The target is an antibiotic biosynthesis monooxygenase family protein from Pseudomonadota, and the binder is a nanobody.

Target sequence: MDETSPVERQLAAEAAPAVLINLLTLDGADKARFPEAWTGDARFMRRQPGIIPTQLHRAIGESPTCLNHALWESTGTFRAAFTHPEFTARLSAYPSTAVASLHLFQQVAANGICAG

Starting nanobody: QVQLVESGGGVVQTGDSLMLSCTVSGHISSSYPSGWFRQTPRKQREFVAAILLGGLPEIYGNSVKGRFTVSRDNAKNMVYLRMNSLKPEDTAVYFCAVSDSNDIFFIYPNKYKYWGQGTQVTVSS

The predicted pose of the binder on its target:
Amino acid sequence: MDETSPVERQLAAEAAPAVLINLLTLDGADKARFPEAWTGDARFMRRQPGIIPTQLHRAIGESPTCLNHALWESTGTFRAAFTHPEFTARLSAYPSTAVASLHLFQQVAANGICAG
Amino acid sequence: QVQLVESGGGVVQTGDSLMLSCTVSGHISSSYPSGWFRQTPRKQREFVAAILLGGLPEIYGNSVKGRFTVSRDNAKNMVYLRMNSLKPEDTAVYFCAVSDSNDIFFIYPNKYKYWGQGTQVTVSS
Repeated sequence: MDETSPVERQLAAEAAPAVLINLLTLDGADKARFPEAWTGDARFMRRQPGIIPTQLHRAIGESPTCLNHALWESTGTFRAAFTHPEFTARLSAYPSTAVASLHLFQQVAANGICAG
Repeated sequence: QVQLVESGGGVVQTGDSLMLSCTVSGHISSSYPSGWFRQTPRKQREFVAAILLGGLPEIYGNSVKGRFTVSRDNAKNMVYLRMNSLKPEDTAVYFCAVSDSNDIFFIYPNKYKYWGQGTQVTVSS
């Protein structure tokens, strides 16, 4: 049965601003290849309209997980960057053990706690 | 259960065009990546092309970029590979593959769960 994934629906939705969370996991044996591949993606993404600073995080301890966090002016500006041929061409720089789990979020306000 | 069947292979001449088709049967999400790989004897399967999750452009292996086009018809459950300007080095068994996840790193065979049996393409000099 054909089901549209949450990410596909999010890419089609209109929301502003949009928060990108991307969890990446990789085999520890591939650690040498990851920083170079990610840096290439980051340089490309920093040039795209509508991005507000991206930040890569490494999991504490021995976990093979990294987190990429970025704020985009809108789902539209993210979609344009995400679908850009240069970005998709860079996917081959990642090791075959890499797994990406990405999601788009909206910030929410809670009185006295966070602005949204 | 998911089954993939390739068709459209054959013997052609250098410079010819050929279109491969892949019929996908069973329960599969149209959001999951679909791709084409090829293999010659004693070599690992080489990535040819893939359609990723919605909104991403198609991805092509360097040796076929500009000559091959991958596409998908979700209504007919078909995946296609249009091959133009064929060369002898394109000779291989071509496999259609479909993932069961939305991971974006689908140039690697280990990201695909379902595979067809392959169709032979032979390009004569």

The target's site includes helical stretches at Glu8 to Ala12 and Arg79 to Ser92, a loop from Tyr94 to Ala98, and strand residues such as Leu24, Val99 and Ala100. The nanobody faces it mainly with its CDR2 and CDR3 loops. Numbering is sequential along each chain, not an antibody scheme.

All structures and binding changes here are computer predictions, with nothing measured in a lab. Each candidate mutates the template, the best nanobody so far.

## Candidate 1

Problem: Ser30 in CDR1 has no steady contact, while Phe105 in CDR3 nestles among target Leu24, Leu91, Tyr94, Ala98, Val99 and Ala100. How do Ser30Thr and Phe105Ala change binding?

Solution: They erode predicted binding, and the nanobody cannot be placed reliably. Emptying a hydrophobic pocket is the likely cause, though neither mutation is tested alone.

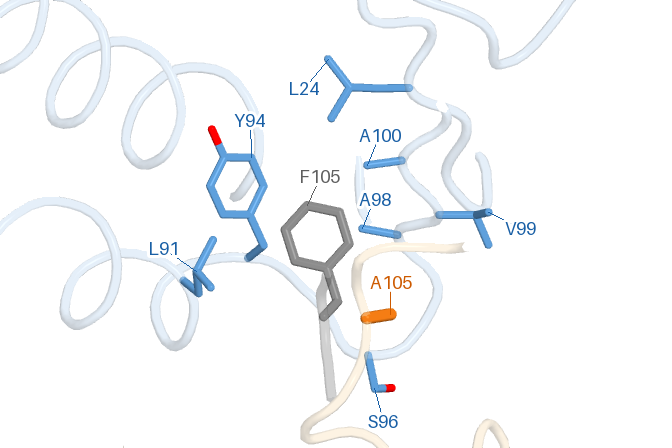
Phe105Ala laid onto the template's pose near target Leu24, Leu91 and Tyr94, with the old side chain gray, the new one orange and target residues blue. The close-ups each come from a single predicted structure, whose polar contacts are dashed; some don't hold up in repeat predictions, and the text doesn't count them.

## Candidate 2

Problem: In CDR2, Leu53 has no steady partner and Pro57 rests on target Thr83. Do Leu53Gly and Pro57Ile leave the target bound more firmly?

Solution: Yes, more firmly in the prediction, and this becomes the template. Ile57 meets target Leu11, and Gly53 grazes target Glu8. Removing a bulky side chain and a rigid proline may let the loop settle against that helix.

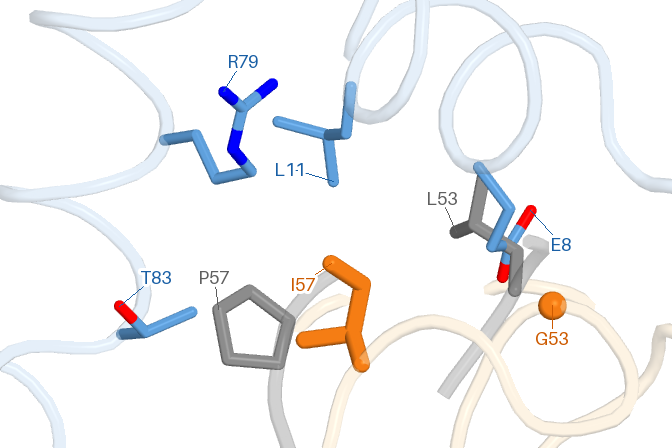
Pro57Ile and Leu53Gly near target Glu8, Leu11 and Thr83, with the old binder laid onto the new pose.

## Candidate 3

Problem: Ile59 in CDR2 touches target Thr83 and Thr88, while binder Ser30 and Ser101 lack steady contacts. Does the Ser30Ala, Ile59Phe, Ser101Thr variant bind less well than the template?

Solution: No, it is predicted to bind better, and all three mutations are kept. Phe59 lies against target Phe82 and Thr83, and binder Phe47 and Phe106 reach target Thr88, although binder Asn102 leaves target Ser5. Ala30 and Thr101 still lack partners, so aromatic packing is the plausible, unproven explanation.

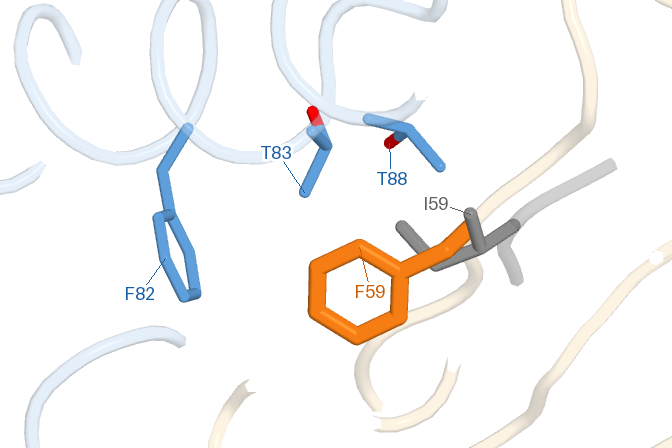
Ile59Phe beside target Phe82, Thr83 and Thr88.

## Candidate 4

Problem: Leu56 in CDR2 touches target Glu8 and Ala12, its backbone hydrogen-bonding to that glutamate, and binder Phe105 fills its pocket. What do Leu56Met and Phe105Tyr do to binding?

Solution: They weaken predicted binding. Met56 adds target Thr4 and Arg9, and Tyr105 keeps the same neighbors, while binder Tyr108 trades packing on target Tyr94 for Ser92. The contacts offer no clear cause, though burying a hydroxyl may be costly.

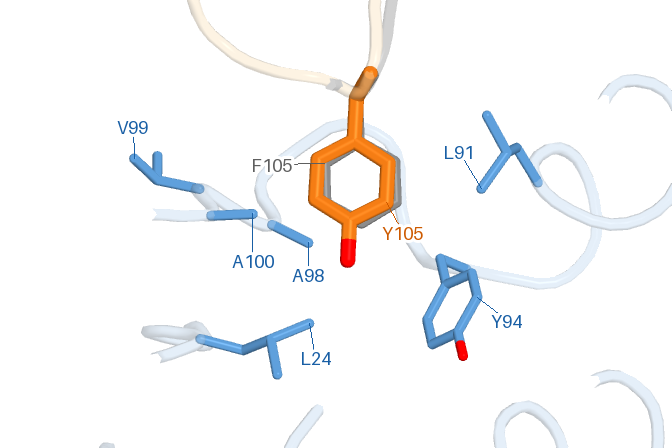
Phe105Tyr among target Leu24, Leu91, Tyr94 and Val99.

## Candidate 5

Problem: Gly53 hydrogen-bonds through its backbone to target Glu8, and Ile57 touches target Leu11, Ala12 and Arg79. Tyr108 in CDR3 bonds to the backbone of target Ser92 and Tyr94 and lies along Tyr94 to Ser96. Do Gly53Leu, Ile57Leu and Tyr108Asn give a firmer hold?

Solution: No, the modelled hold is far weaker, and the nanobody shifts. Leu57 moves to target Phe78, Arg79 and Phe82, Leu53 and Asn108 make only glancing contacts, and binder Gly54 loses its bond to target Glu8. Both loops probably fit less well.

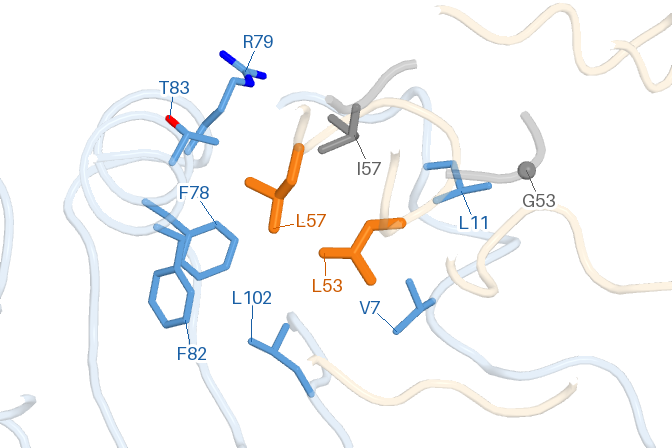
Ile57Leu and Gly53Leu near target Leu11, Phe78, Arg79 and Phe82.

## Candidate 6

Problem: Binder Gly53 offers target Glu8 just a backbone hydrogen bond. Does the Gly53Tyr variant bind less well?

Solution: Yes, less well by prediction. The ring reaches target Val7, Glu8, Leu11 and Phe82, and CDR1 gains hydrogen bonds, but binder Leu52 and Gly55 lose contacts with target Glu8. The additions apparently fail to repay disturbing the loop's close fit.

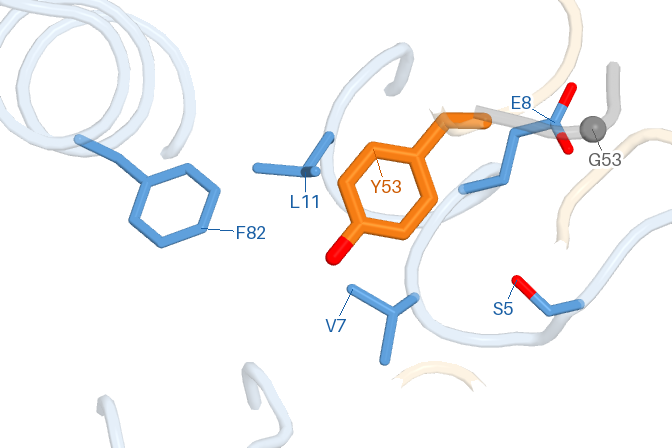
Gly53Tyr beside target Val7, Glu8, Leu11 and Phe82.

## Candidate 7

Problem: Leu52 in CDR2 leans on target Glu8. Asp103 in CDR3 touches target Val99 and bonds to the backbone of target Ala100. How do Leu52His and Asp103Tyr affect binding?

Solution: They sharply erode predicted binding. His52 still meets the glutamate, but Tyr103 only brushes target Ala100. Losing the short aspartate's grip on the strand may matter, though the histidine could share the blame.

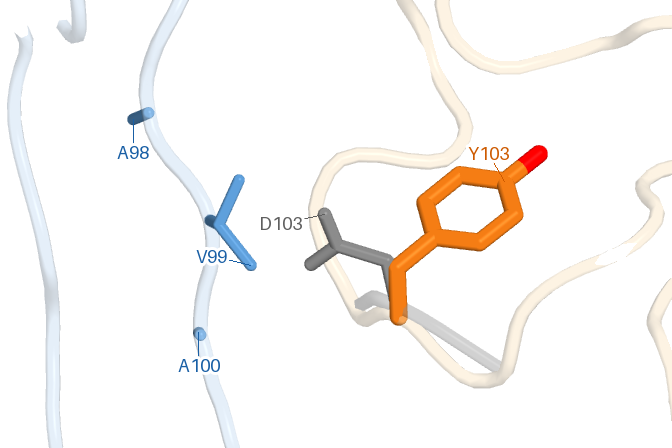
Asp103Tyr beside target Ala98, Val99 and Ala100.

## Candidate 8

Problem: Leu52 touches target Glu8. In CDR3, Ile104 contacts target Phe82, Ala100 and Leu102, and Ile107 contacts target Leu91 and Ser92. Is the target held more firmly after Leu52Ile, Ile104Val and Ile107Val?

Solution: No, far less firmly in the prediction, which yields no dependable arrangement. Each valine is a carbon short of isoleucine, so these conservative changes may together loosen the hydrophobic packing.

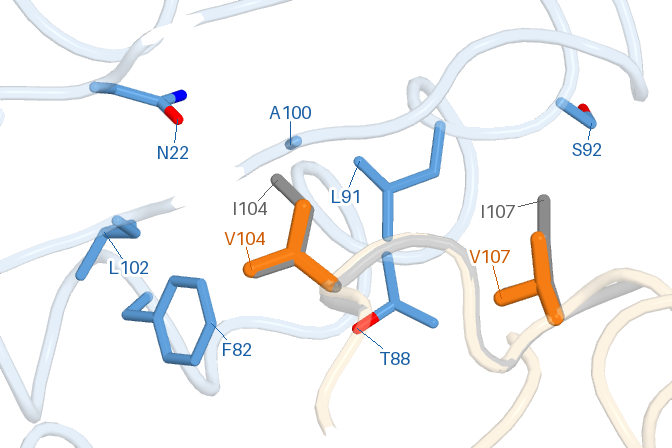
Ile104Val and Ile107Val with target Phe82, Leu91, Ser92 and Leu102.

## Candidate 9

Problem: Binder Phe59 and Ile104 both touch target Phe82, and Tyr108 bonds to the backbone of target Ser92 and Tyr94. Does the Phe59Ile, Ile104Phe, Tyr108Gly variant bind less well?

Solution: Yes, it is predicted to bind much less well. Ile59 moves to target Thr88, Phe104 exchanges target Ala100 and Leu102 for Val7, and Gly108 has no steady partner. Binder Phe106 also loses its packing, so several losses probably add up.

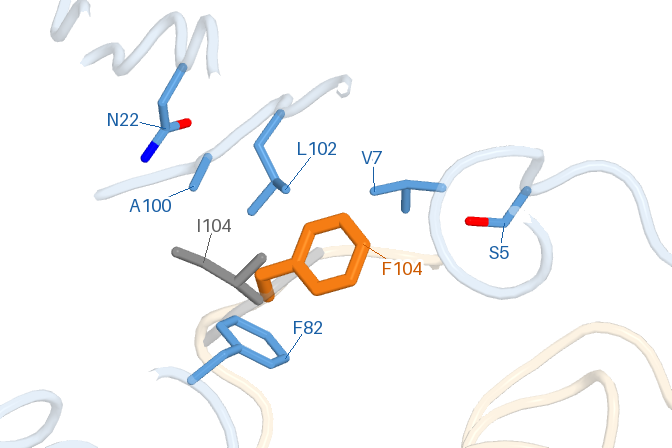
Ile104Phe near target Val7, Phe82, Ala100 and Leu102.

## Candidate 10

Problem: Leu52 rests on target Glu8, and Phe59 on target Phe82 and Thr83. How does binding respond to Leu52Asn and Phe59Gln?

Solution: Computed binding falls steeply, and the nanobody repositions. Asn52 hydrogen-bonds to target Glu8, but binder Gly55 and Leu56 lose their backbone bonds to it, and Gln59 merely skims target Thr88 and Leu91. The new side-chain bond seems a poor substitute for the backbone's grip.

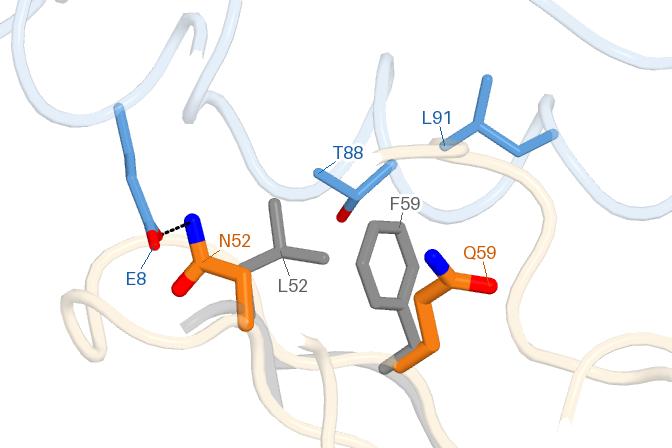
Phe59Gln and Leu52Asn near target Glu8, Thr88 and Leu91, with the old binder laid onto the new pose.

## Candidate 11

Problem: Binder Ile107 sits against target Leu91 and Ser92. Does Ile107Trp leave the target bound more firmly?

Solution: No, less firmly as modelled. Trp107 keeps only target Leu91, and binder Phe47 and Phe106 come away from target Thr88. The large ring may prop its neighbors off the helix.

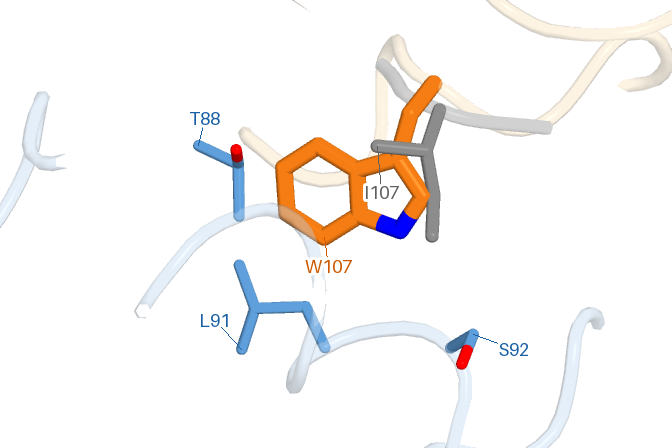
Ile107Trp beside target Thr88, Leu91 and Ser92.

## Candidate 12

Problem: Binder Leu52 has target Glu8 as its only partner. Does the Leu52Val variant bind less well than the template?

Solution: Yes, predicted binding is far weaker. Val52 loses steady contact, and binder Gly53, Gly54 and Gly55 all lose their backbone bonds to target Glu8. This lone mutation suggests that leucine supports the loop's shape in a way the shorter, beta-branched valine cannot.

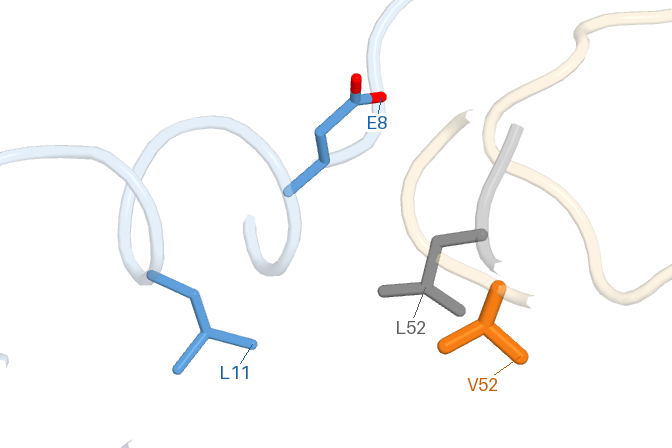
Leu52Val near target Glu8 and Leu11.

## Candidate 13

Problem: Binder Phe59 covers target Phe82 and Thr83, and Phe105 occupies the pocket by target Leu24. What is the effect of Phe59Asn with Phe105Tyr?

Solution: Predicted binding drops greatly, with no trustworthy placement to inspect. Making both hydrophobic contacts more polar probably raises the cost of shedding water, but their shares cannot be separated.

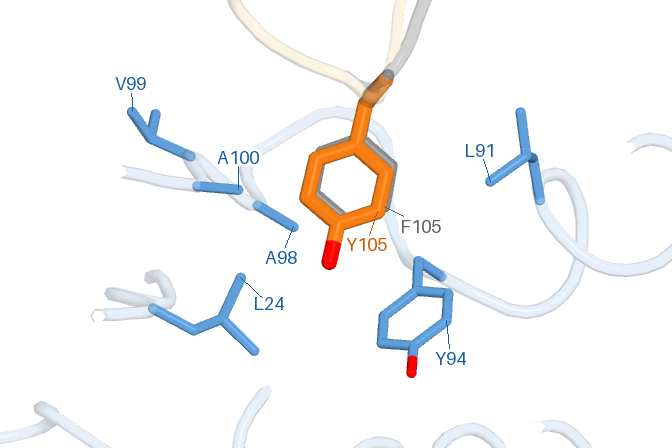
Phe105Tyr with target Leu24, Leu91, Tyr94 and Ala100.

## Candidate 14

Problem: Binder Leu52 and Gly53 engage target Glu8, and Ile57 touches target Leu11, Ala12 and Arg79. Do Leu52Ile, Gly53Ser and Ile57Met tighten the hold?

Solution: No, the computed hold loosens. All the new residues touch target Glu8, and Met57 also meets target Leu11 and Thr83, yet the backbone bonds from binder positions 53 to 56 disappear. Touching the glutamate seems to be worth less than hydrogen-bonding it.

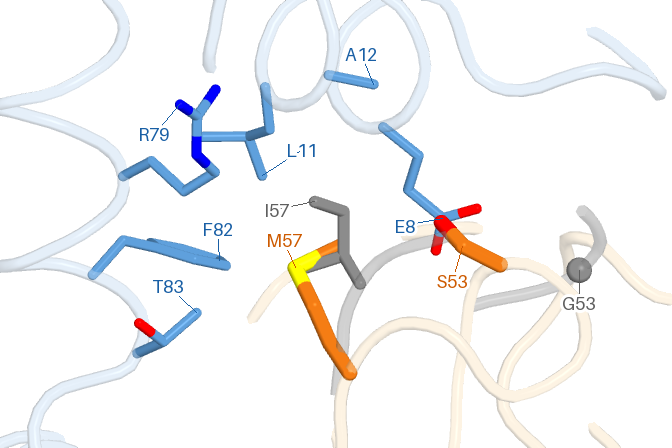
Ile57Met and Gly53Ser near target Glu8, Leu11 and Thr83.

## Candidate 15

Problem: Binder Ile57 lies among target Leu11, Ala12 and Arg79. Does the Ile57Arg variant bind less well?

Solution: Yes, far less well in the prediction. Arg57 lies against target Arg79, Phe82 and Thr83, and binder Gly53 to Gly55 lose their bonds to target Glu8. Repulsion between the arginines, along with lost hydrophobic packing, likely unsettles the loop.

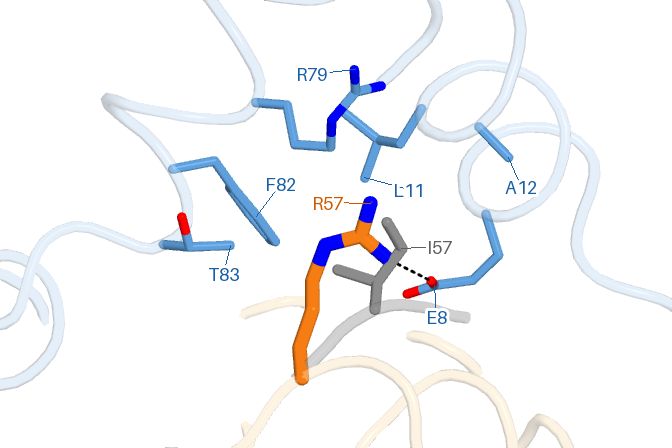
Ile57Arg near target Glu8, Leu11, Arg79 and Phe82.

## Candidate 16

Problem: Binder Tyr108 lies along target Tyr94, Pro95 and Ser96 and bonds to the backbone of target Ser92 and Tyr94. How does Tyr108Lys change binding?

Solution: It boosts predicted binding and joins the template. Lys108 keeps those hydrogen bonds and packs against the same two residues, while binder Ile107 replaces Phe106 at target Thr88. A flexible chain ending in a positive amine may suit the backbone carbonyls better than a rigid ring.

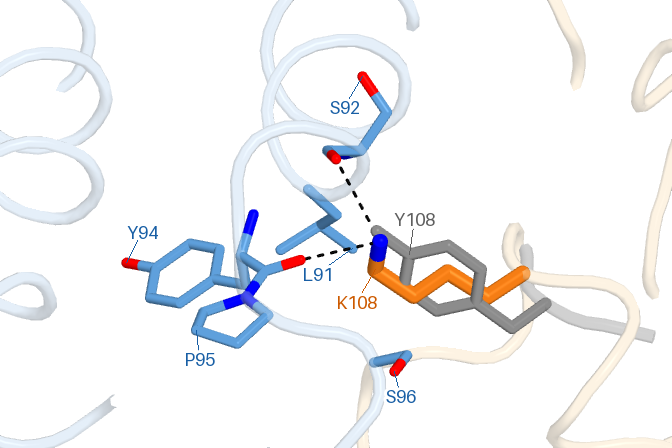
Tyr108Lys beside target Ser92, Tyr94, Pro95 and Ser96.

## Candidate 17

Problem: Binder Ala30 has no steady contact, Leu52 touches target Glu8, and binder Phe105 fills its pocket. Do Ala30Asn, Leu52His and Phe105Val secure the target more firmly?

Solution: No, much less firmly as modelled. Asn30 gains a hydrogen bond to target Asp2 and His52 stays on the glutamate, but Val105 scarcely reaches target Leu91, Tyr94 and Ala98. An underfilled pocket is a likely contributor.

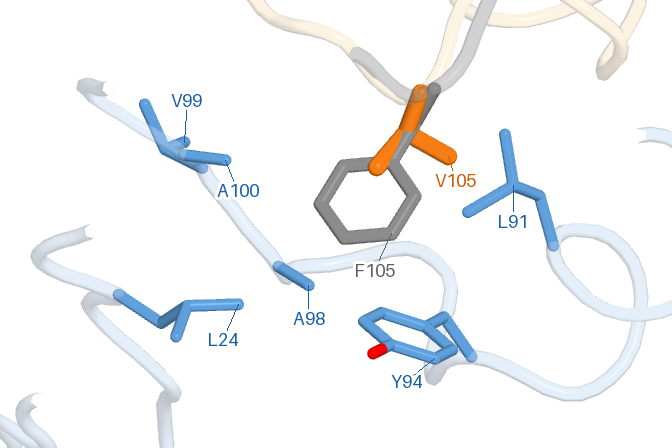
Phe105Val among target Leu24, Leu91, Tyr94 and Ala98.

## Candidate 18

Problem: Leu56 contacts target Glu8 and Ala12, and Phe59 contacts target Phe82 and Thr83. Does the Leu56Met, Phe59Arg variant bind less well?

Solution: No, it is predicted to bind about as well, and the template stays. Met56 adds target Leu11 and Arg79, while Arg59 bonds to the backbone of target Phe82 and touches target Thr88 and Leu91. Binder Gly53 loses its bond and Ile57 leaves target Leu11, so gains and losses may cancel.

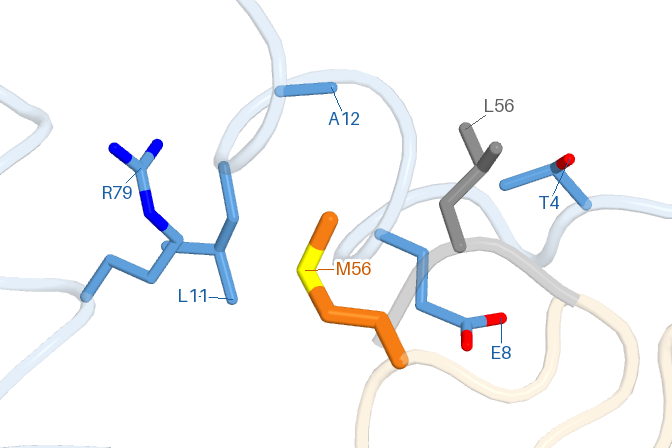
Leu56Met near target Glu8, Leu11, Ala12 and Arg79.

## What the target wants

The best design is candidate 16, carrying Ser30Ala, Leu53Gly, Pro57Ile, Ile59Phe, Ser101Thr and Tyr108Lys. It is predicted to bind far better than the start, with moderate confidence in the interface.

Final nanobody: QVQLVESGGGVVQTGDSLMLSCTVSGHISASYPSGWFRQTPRKQREFVAAILGGGLIEFYGNSVKGRFTVSRDNAKNMVYLRMNSLKPEDTAVYFCAVSDTNDIFFIKPNKYKYWGQGTQVTVSS

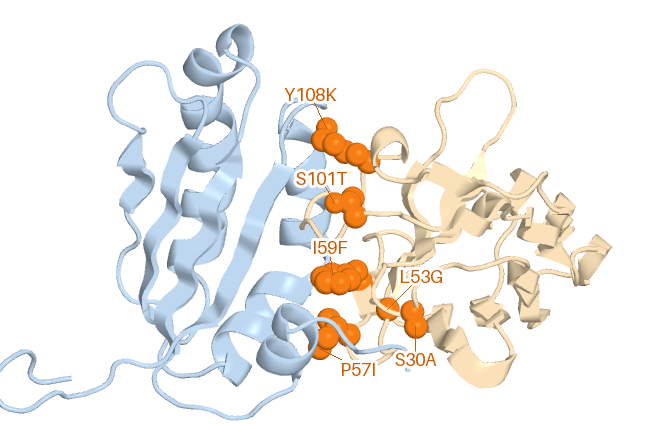
The final complex, with the target pale blue, the binder pale orange and side chains that differ from the start as orange spheres.

In CDR2, the predictions favor a backbone from Gly53 to Leu56 that hydrogen-bonds target Glu8, with Leu52 alongside and Ile57 against target Leu11 and Ala12. Phenylalanine suits binder position 59, although arginine is tolerated there together with Leu56Met.

In CDR3, they favor hydrophobic side chains of matching size: Ile104 by target Phe82, Phe105 in the pocket by target Leu24, and Ile107 on target Leu91. Around these, the short Asp103 lies on the target's strand and Lys108 bonds to its backbone. Support for positions 103 to 105 comes only from combined mutations.

The predictions disfavor valine at binder position 52, bulk at 53 or 107, and a positive charge at 57. More generally, they give little reward for new contacts gained at the expense of the backbone bonds around target Glu8.